# Fitting a Minibinder to a Bacterio-opsin Activator

The target is a bacterio-opsin activator, an HTH domain protein from a mine drainage metagenome, and its sequence here may represent a single domain.

Target: MTLKPDLLREIYSISLSNILGGLSLLQLKYLRDAIAVGMFSSPKRVKVEDLARSHGLSKSTMQEHINKARNKLLQAMEPYITLYMHSLLNE

Starting binder: SEEELKERVKKVVKKLKDLAKEVAEEIKELEEEGEDDEEIKELRQMKFILRAAAYLLTQFFRRGDEEKVKELLKVAERIIDEAKDLLEEARQ

Computed backbone of the complex, before any changes:
């Protein structure tokens, strides 16, 4: 017996809506751009001031937007991280 | 009514969580027997989906999003049926 694929897609779609739906379109754009240019790499590939310049913002304003967007995303992801961890463990 | 919906959500959330416990117990038995990975993978995925559905129902109910709650209740019925089928197959 195999799980029906449409059931999986439905739960994953609703879950993604729940995770991403708390962020504004602008927050999503800034976060995606920051990720794409390697801002969260180790070592960092792009500095915040460089990304801020490309968007016409100050360093501190861009940093604040990125921090808020990242924190919102992490908070929304935490319950799914917990649930997924438990699916792999005997909990 | 709002009270009827609340009771329905409570019952379904409990059933989803109870089935997740049953699935977890079945995984444990299969692992102890040294059984094949494919059935265990399906059961682990079902366990995650059962708990995710329970979580989503609770969240949308708290938000007062009755349309999403009603949609999720229908999805949860399908998940419950699938979980029961998976458990029955695993126990054969």
């Amino acid at each position: 017996m195999t799980l029906k694929p449409d059931l999986l897609r439905e739960i994953y779609s609703i879950s993604l809506s729940n995770i991403l739906g708390g962020l504004s379109l602008l927050q999503l754009k800034y976060l995606r751009d920051a990720i794409a240019v390697g801002m969260f790499s180790s070592p960092k590939r792009v500095k915040v001031e460089d990304l801020a310049r490309s968007h016409g913002l100050s360093k501190s304003t861009m940093q604040e937007h990125i921090n808020k967007a990242r924190n919102k995303l992490l908070q929304a992801m935490e319950p799914y991280i917990t649930l997924y961890m438990h699916s792999l463990l005997n909990e | 009514s709002e009270e009827e919906l609340k009771e329905r959500v409570k019952k379904v959330v409990k059933k989803l969580k109870d089935l997740a416990k049953e699935v977890a117990e079945e995984i444990k038995e299969l692992e102890e027997e040294g059984e094949d990975d494919e059935e265990i993978k399906e059961l682990r995925q079902m366990k995650f989906i059962l708990r995710a559905a329970a979580y989503l129902l609770t969240q949308f109910f708290r938000r007062g999003d009755e349309e999403k709650v009603k949609e999720l209740l229908k999805v949860a019925e399908r998940i419950i049926d699938e979980a029961k089928d998976l458990l029955e197959e695993a126990r054969q």

The starting design is a helical minibinder of 92 residues. Its helix 2 lies across the target's Leu8, Ile14, Tyr80 and Leu83, while helix 3 follows the target's N-terminal stretch, covering Leu7 and Ile11 and forming salt bridges with Asp6 and Glu10.

All structures and effects on binding described here are computed estimates, untested by experiment. Mutations are always in the binder, and each mutant is compared with the working design, the best so far.

## The target's two ends

Problem: Ala24, on helix 1, has no lasting contact with the target. What does Ala24→Ser do?

Solution: The mutant ranks higher and becomes the working design. Ser24 grazes target Asn90 and Glu91, and binder Ile49 gains contact with target Tyr12. A small hydroxyl group plausibly suits the target's polar tail.

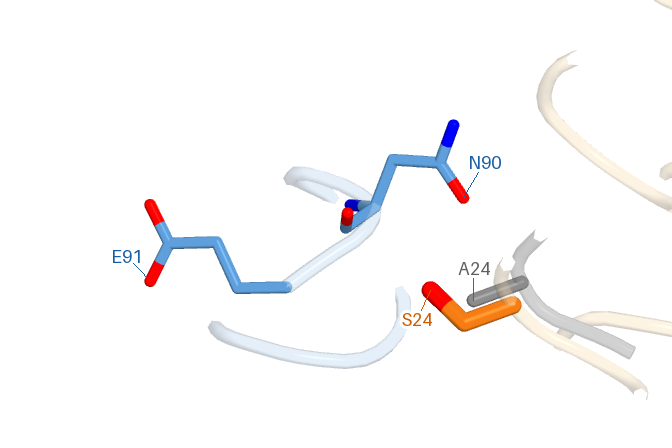
Ala24→Ser near target Asn90 and Glu91, with the old side chain gray, the new one orange and target residues blue. The close-ups each come from a single predicted structure, whose polar contacts are dashed; the text counts only contacts that most of the models share.

Problem: Glu89 rests against target Met1 and hydrogen-bonds to its backbone. How does Glu89→Ile fare?

Solution: It ranks about level and is set aside. Isoleucine keeps the packing without the hydrogen bond, which therefore seems dispensable.

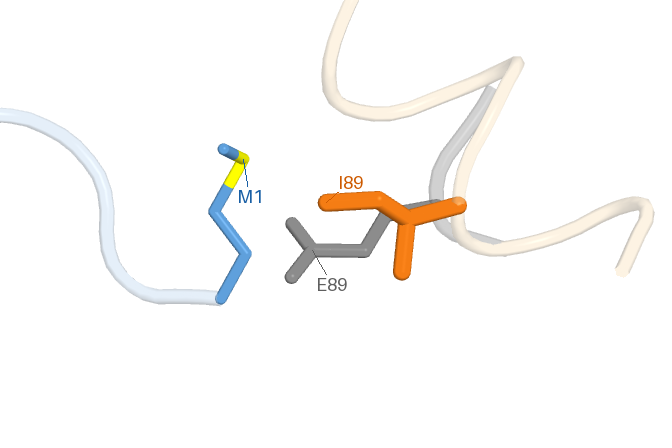
Glu89→Ile beside target Met1.

Problem: Arg51 touches target Leu83 and bonds to the backbone of target Glu91, while Glu89 holds target Met1. What about Arg51→Val with Glu89→Leu?

Solution: The calculation is essentially indifferent, so neither is kept. Both new residues retain the packing and lose the backbone bonds. New bonds from binder Ser24 and Lys47 to target Asn90 may compensate.

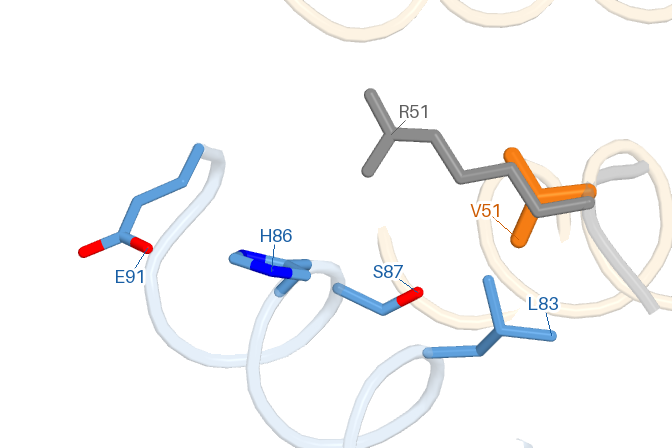
Arg51→Val with target Leu83, His86, Ser87 and Glu91.

## Along binder helix 2

Problem: Ile49 nestles among target Leu8, Ile11 and Tyr12. Does Ile49→Leu make a difference?

Solution: The ranking hardly moves, and isoleucine stays. Leucine reaches target Leu8 and Ile11 but misses Tyr12, suggesting that either aliphatic shape serves this greasy patch.

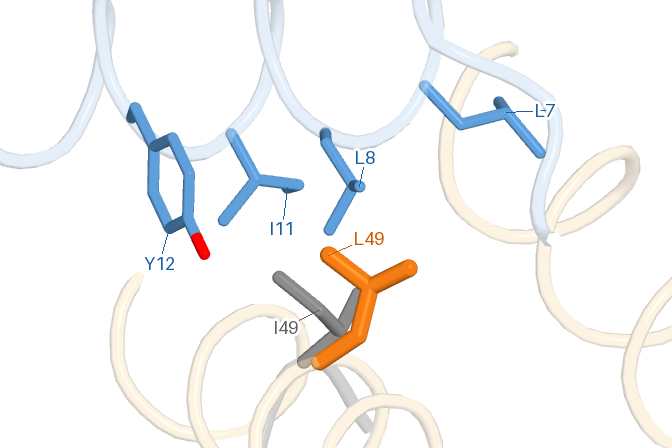
Ile49→Leu among target Leu7, Leu8, Ile11 and Tyr12.

Problem: Lys47 leans on target Ser87 and bonds to the backbones of target His86 and Glu91. What follows from Lys47→Thr?

Solution: The calculation favors it, and it joins the working design. Thr47 only brushes target Ser87, while binder Ser24 now hydrogen-bonds to target Asn90. The shorter side chain may let the tail settle against helix 1, although those Ser24 bonds also appeared earlier without a net gain.

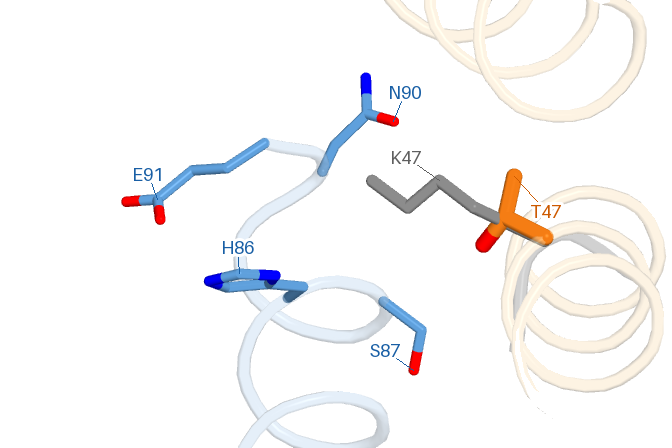
Lys47→Thr near target His86, Ser87, Asn90 and Glu91.

Problem: Arg51 now contacts only target Leu83, and Glu71 skims target Ile14. How do Arg51→Tyr and Glu71→Asp perform together?

Solution: The pair scores below the working design and is dropped. Tyr51 still meets target Leu83, but Asp71 has no stable partner. Target Asn90 trades its bonds with binder Ser24 for one with binder Glu31. That shift may be costly, but neither mutation can be singled out.

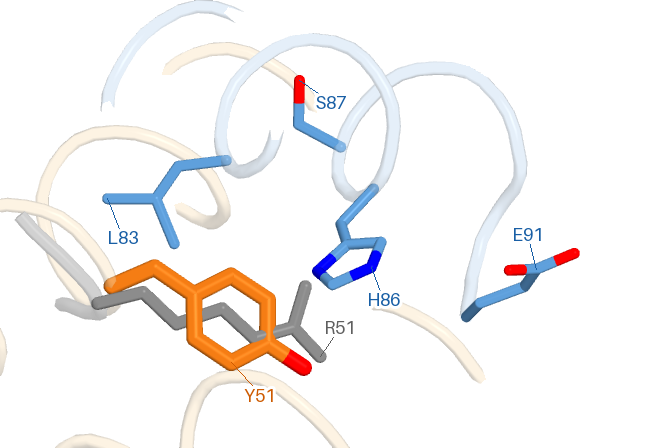
Arg51→Tyr with target Leu83, His86, Ser87 and Glu91.

Problem: Glu42 touches target Thr2 and bonds to the backbone of target Leu3, while Ile49 contacts target Leu8, Ile11 and Tyr12. What happens with Glu42→Asp and Ile49→Tyr?

Solution: This mutant underperforms in silico and is discarded. Asp42 moves to target Met1. Tyr49 adds contact with target Leu3 and a hydrogen bond to target Tyr12, which binder Phe48 no longer touches. The ring may crowd its neighbors, though the paired change leaves the cause open.

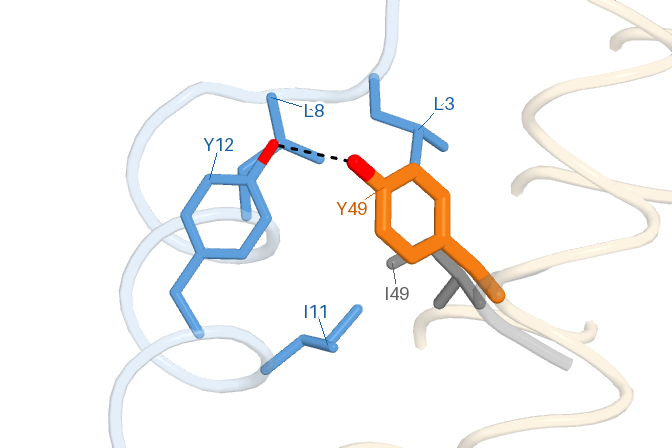
Ile49→Tyr among target Leu3, Leu8, Ile11 and Tyr12.

## Around target Ile14 and Asn18

Problem: Phe60 lightly touches target Ile14 and Asn18, and Arg63 hydrogen-bonds to that asparagine. What do Phe60→Tyr and Arg63→Trp change?

Solution: The pair scores about the same and is not adopted. Both rings make only glancing contact, and the bond to target Asn18 disappears, as does binder Arg78's salt bridge with target Asp6. Neither link appears essential.

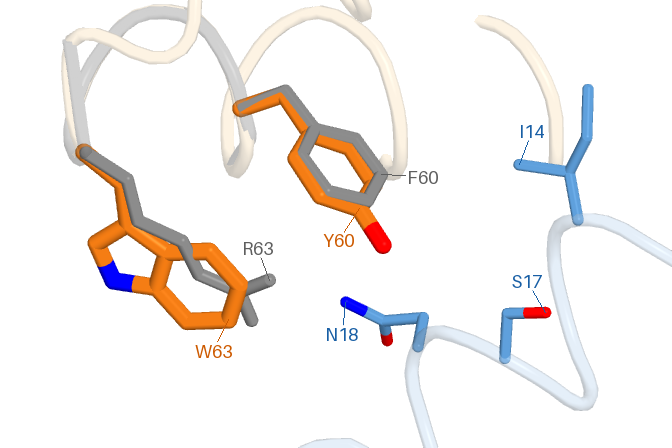
Phe60→Tyr and Arg63→Trp near target Ile14, Ser17 and Asn18.

Problem: Leu72 sits against target Ile14. How does Leu72→Tyr compare?

Solution: It ranks lower, so leucine remains. Tyrosine touches the same residue, and binder Arg78 again loses target Asp6. That loss was tolerated in the previous mutant, so an awkward fit for the larger, more polar ring seems likelier.

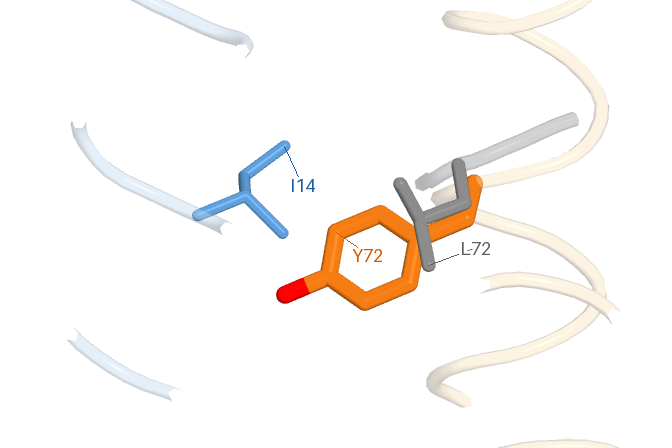
Leu72→Tyr beside target Ile14.

## The rim and the center

Problem: Arg44 lies against target Leu88. What is the effect of Arg44→Gln?

Solution: The result is roughly a tie, and arginine stays. Glutamine just reaches target Ser87 and Leu88, so this rim contact probably contributes little.

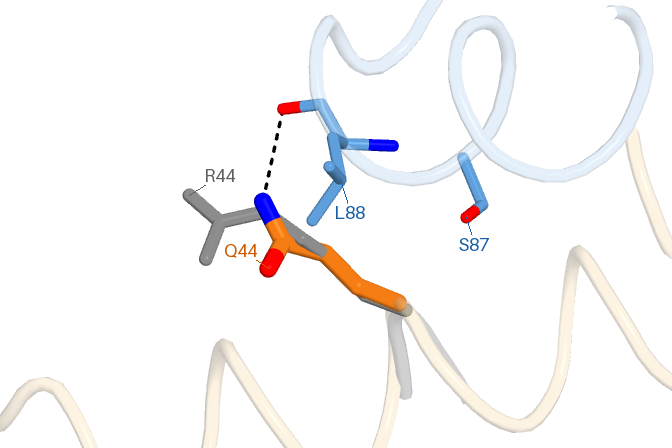
Arg44→Gln near target Ser87 and Leu88.

Problem: Ala53 makes faint contact with target Ile11. What does Ala53→Trp bring?

Solution: The calculation strongly disfavors it, and it is rejected. The binder can no longer be placed reliably on the target, most likely because there is no room for an indole ring here.

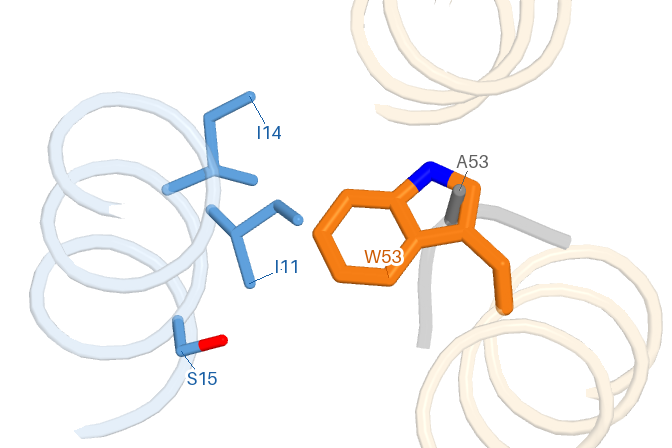
Ala53→Trp with target Ile11, Ile14 and Ser15.

Problem: Asp85 only skims target Met1. Does Asp85→Val matter?

Solution: It scores on a par with the working design and is left out. Valine's contact is equally slight, so its hydrophobicity probably has little to act on.

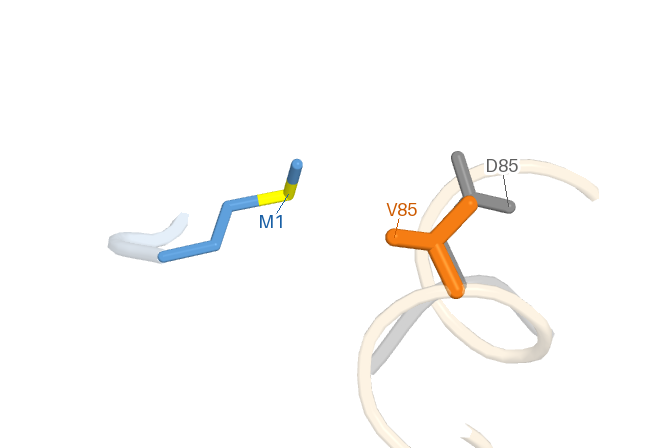
Asp85→Val beside target Met1.

Problem: Gln45 contacts target Leu3 and Leu8, and Arg51 contacts target Leu83. How do Gln45→Phe and Arg51→Trp fare?

Solution: They rank about even, and neither is retained. Phe45 meets target Leu8 and Trp51 meets target Leu83, but binder Ile49 loses target Leu8 and Ile11. The rings may simply exchange one set of contacts for another.

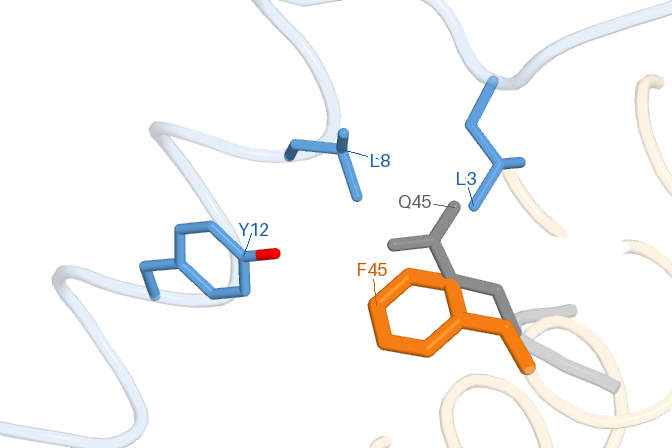
Gln45→Phe near target Leu3, Leu8 and Tyr12.

Problem: Arg44 rests on target Leu88, and Ala53 grazes target Ile11. What comes of combining Arg44→Ser and Ala53→Trp?

Solution: The mutant ranks far lower and is abandoned. Again, no dependable binding arrangement emerges. Tryptophan did this alone, so it is the probable cause.

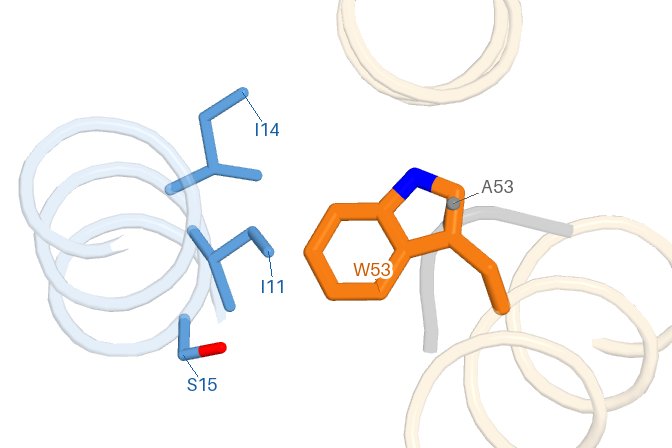
Ala53→Trp alongside target Ile11, Ile14 and Ser15.

Problem: Binder Leu86 presses against target Met1. What does Leu86→Ala do?

Solution: It outperforms the working design in silico and is carried forward. Alanine still touches target Met1, binder Ile49 gains target Leu3, and binder Glu82 bonds to the backbone of target Lys4, though binder Arg78 loses its bridge to target Glu10. Less bulk may let the target's N-terminus lie closer.

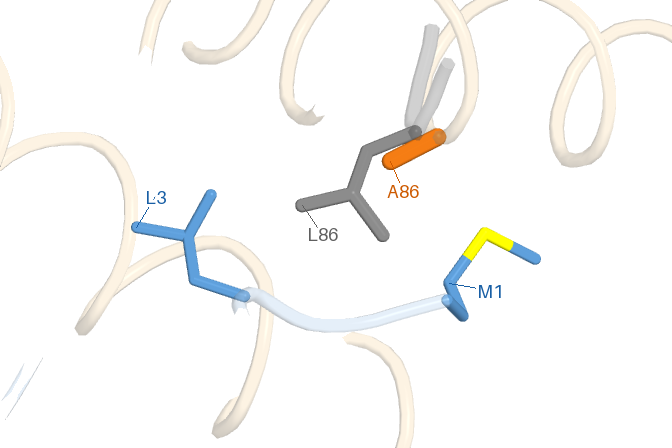
Leu86→Ala near target Met1 and Leu3.

## The surface around target Ile11

Problem: Ile49 now spans target Leu3, Leu8, Ile11 and Tyr12. How does Ile49→Tyr behave alone?

Solution: It is disfavored by the calculation, so isoleucine stays. Tyrosine keeps those partners and hydrogen-bonds to target Tyr12, but binder Gln45 and Phe48 both lose hold of that residue. With leucine tolerated and tyrosine not, the site seems to prefer a compact aliphatic group.

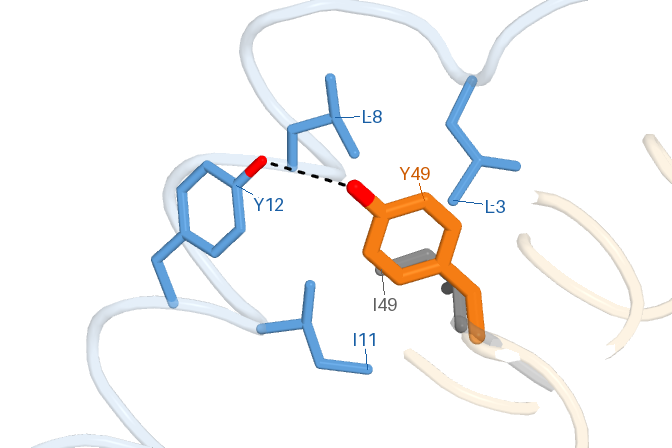
Ile49→Tyr with target Leu3, Leu8, Ile11 and Tyr12.

Problem: Ala52 lightly touches target Ile11 and Leu83, while Ile79 covers target Leu3, Leu7 and Ile11. What results from Ala52→Leu with Ile79→Thr?

Solution: The pair scores above the working design, and both are kept. Leu52 fits against target Ile11 and Tyr80, while Thr79 only brushes its former partners. Leucine may fill a hydrophobic gap as threonine makes room, but their contributions cannot be separated.

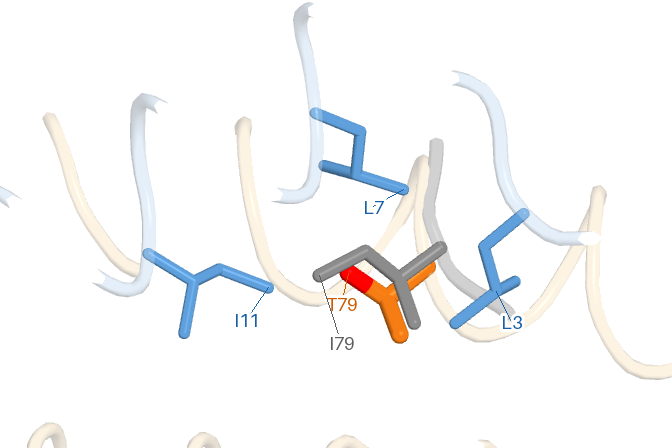
Ile79→Thr near target Leu3, Leu7 and Ile11.

Problem: Leu56 lies against target Ile14 and Asn18. How does Leu56→Tyr turn out?

Solution: It ranks lower and is not kept. Tyr56 hydrogen-bonds to target Ser15 and Tyr80, yet binder Phe48, Tyr55 and Phe60 each lose a contact. The new bonds probably fail to repay the disturbed packing.

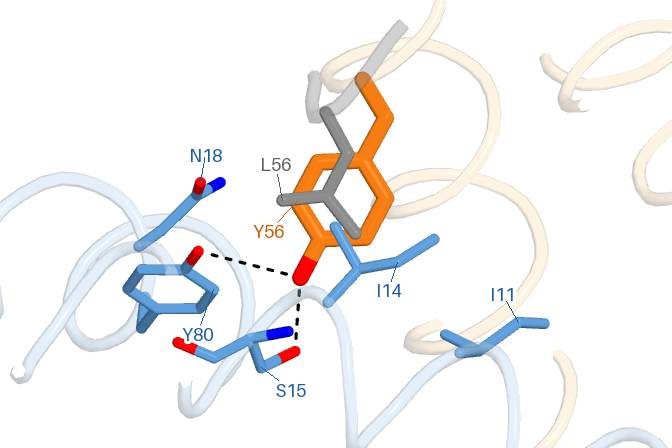
Leu56→Tyr among target Ile11, Ile14, Ser15, Asn18 and Tyr80.

## The whole interface

The best design carries Ala24→Ser, Lys47→Thr, Ala52→Leu, Ile79→Thr and Leu86→Ala. It ranks far above the start, and its interface is predicted with confidence.

Final binder: SEEELKERVKKVVKKLKDLAKEVSEEIKELEEEGEDDEEIKELRQMTFILRLAAYLLTQFFRRGDEEKVKELLKVAERTIDEAKDALEEARQ

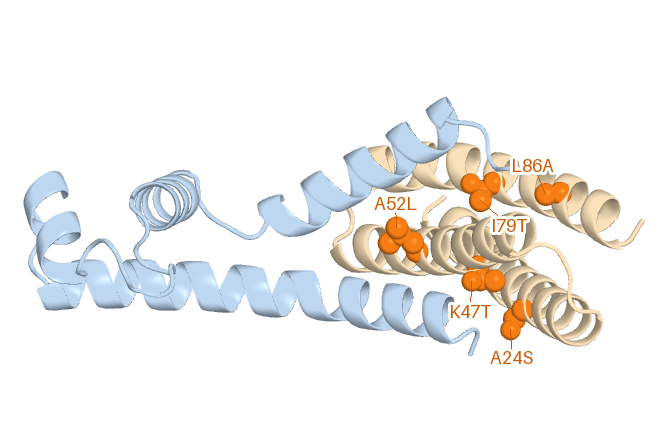
The final complex, with the target pale blue, the binder pale orange and side chains that differ from the start as orange spheres.

The predictions favor a hydrophobic center built from aliphatic side chains: binder Ile49, Leu52, Leu56 and Leu72 against target Leu8, Ile11, Ile14 and Tyr80, with Leu52 supported only in combination with Thr79. Binder Phe48 and Tyr55, never varied, cover the surface around target Leu83. Near the target's ends, small residues are favored: serine at binder position 24 to bond with target Asn90, threonine at 47 and alanine at 86. Binder positions 44, 85 and 89 appear more forgiving.

The calculations argue against tyrosine at binder positions 49, 56 and 72, even where it adds hydrogen bonds, and most strongly against tryptophan at 53, which is probably best left small.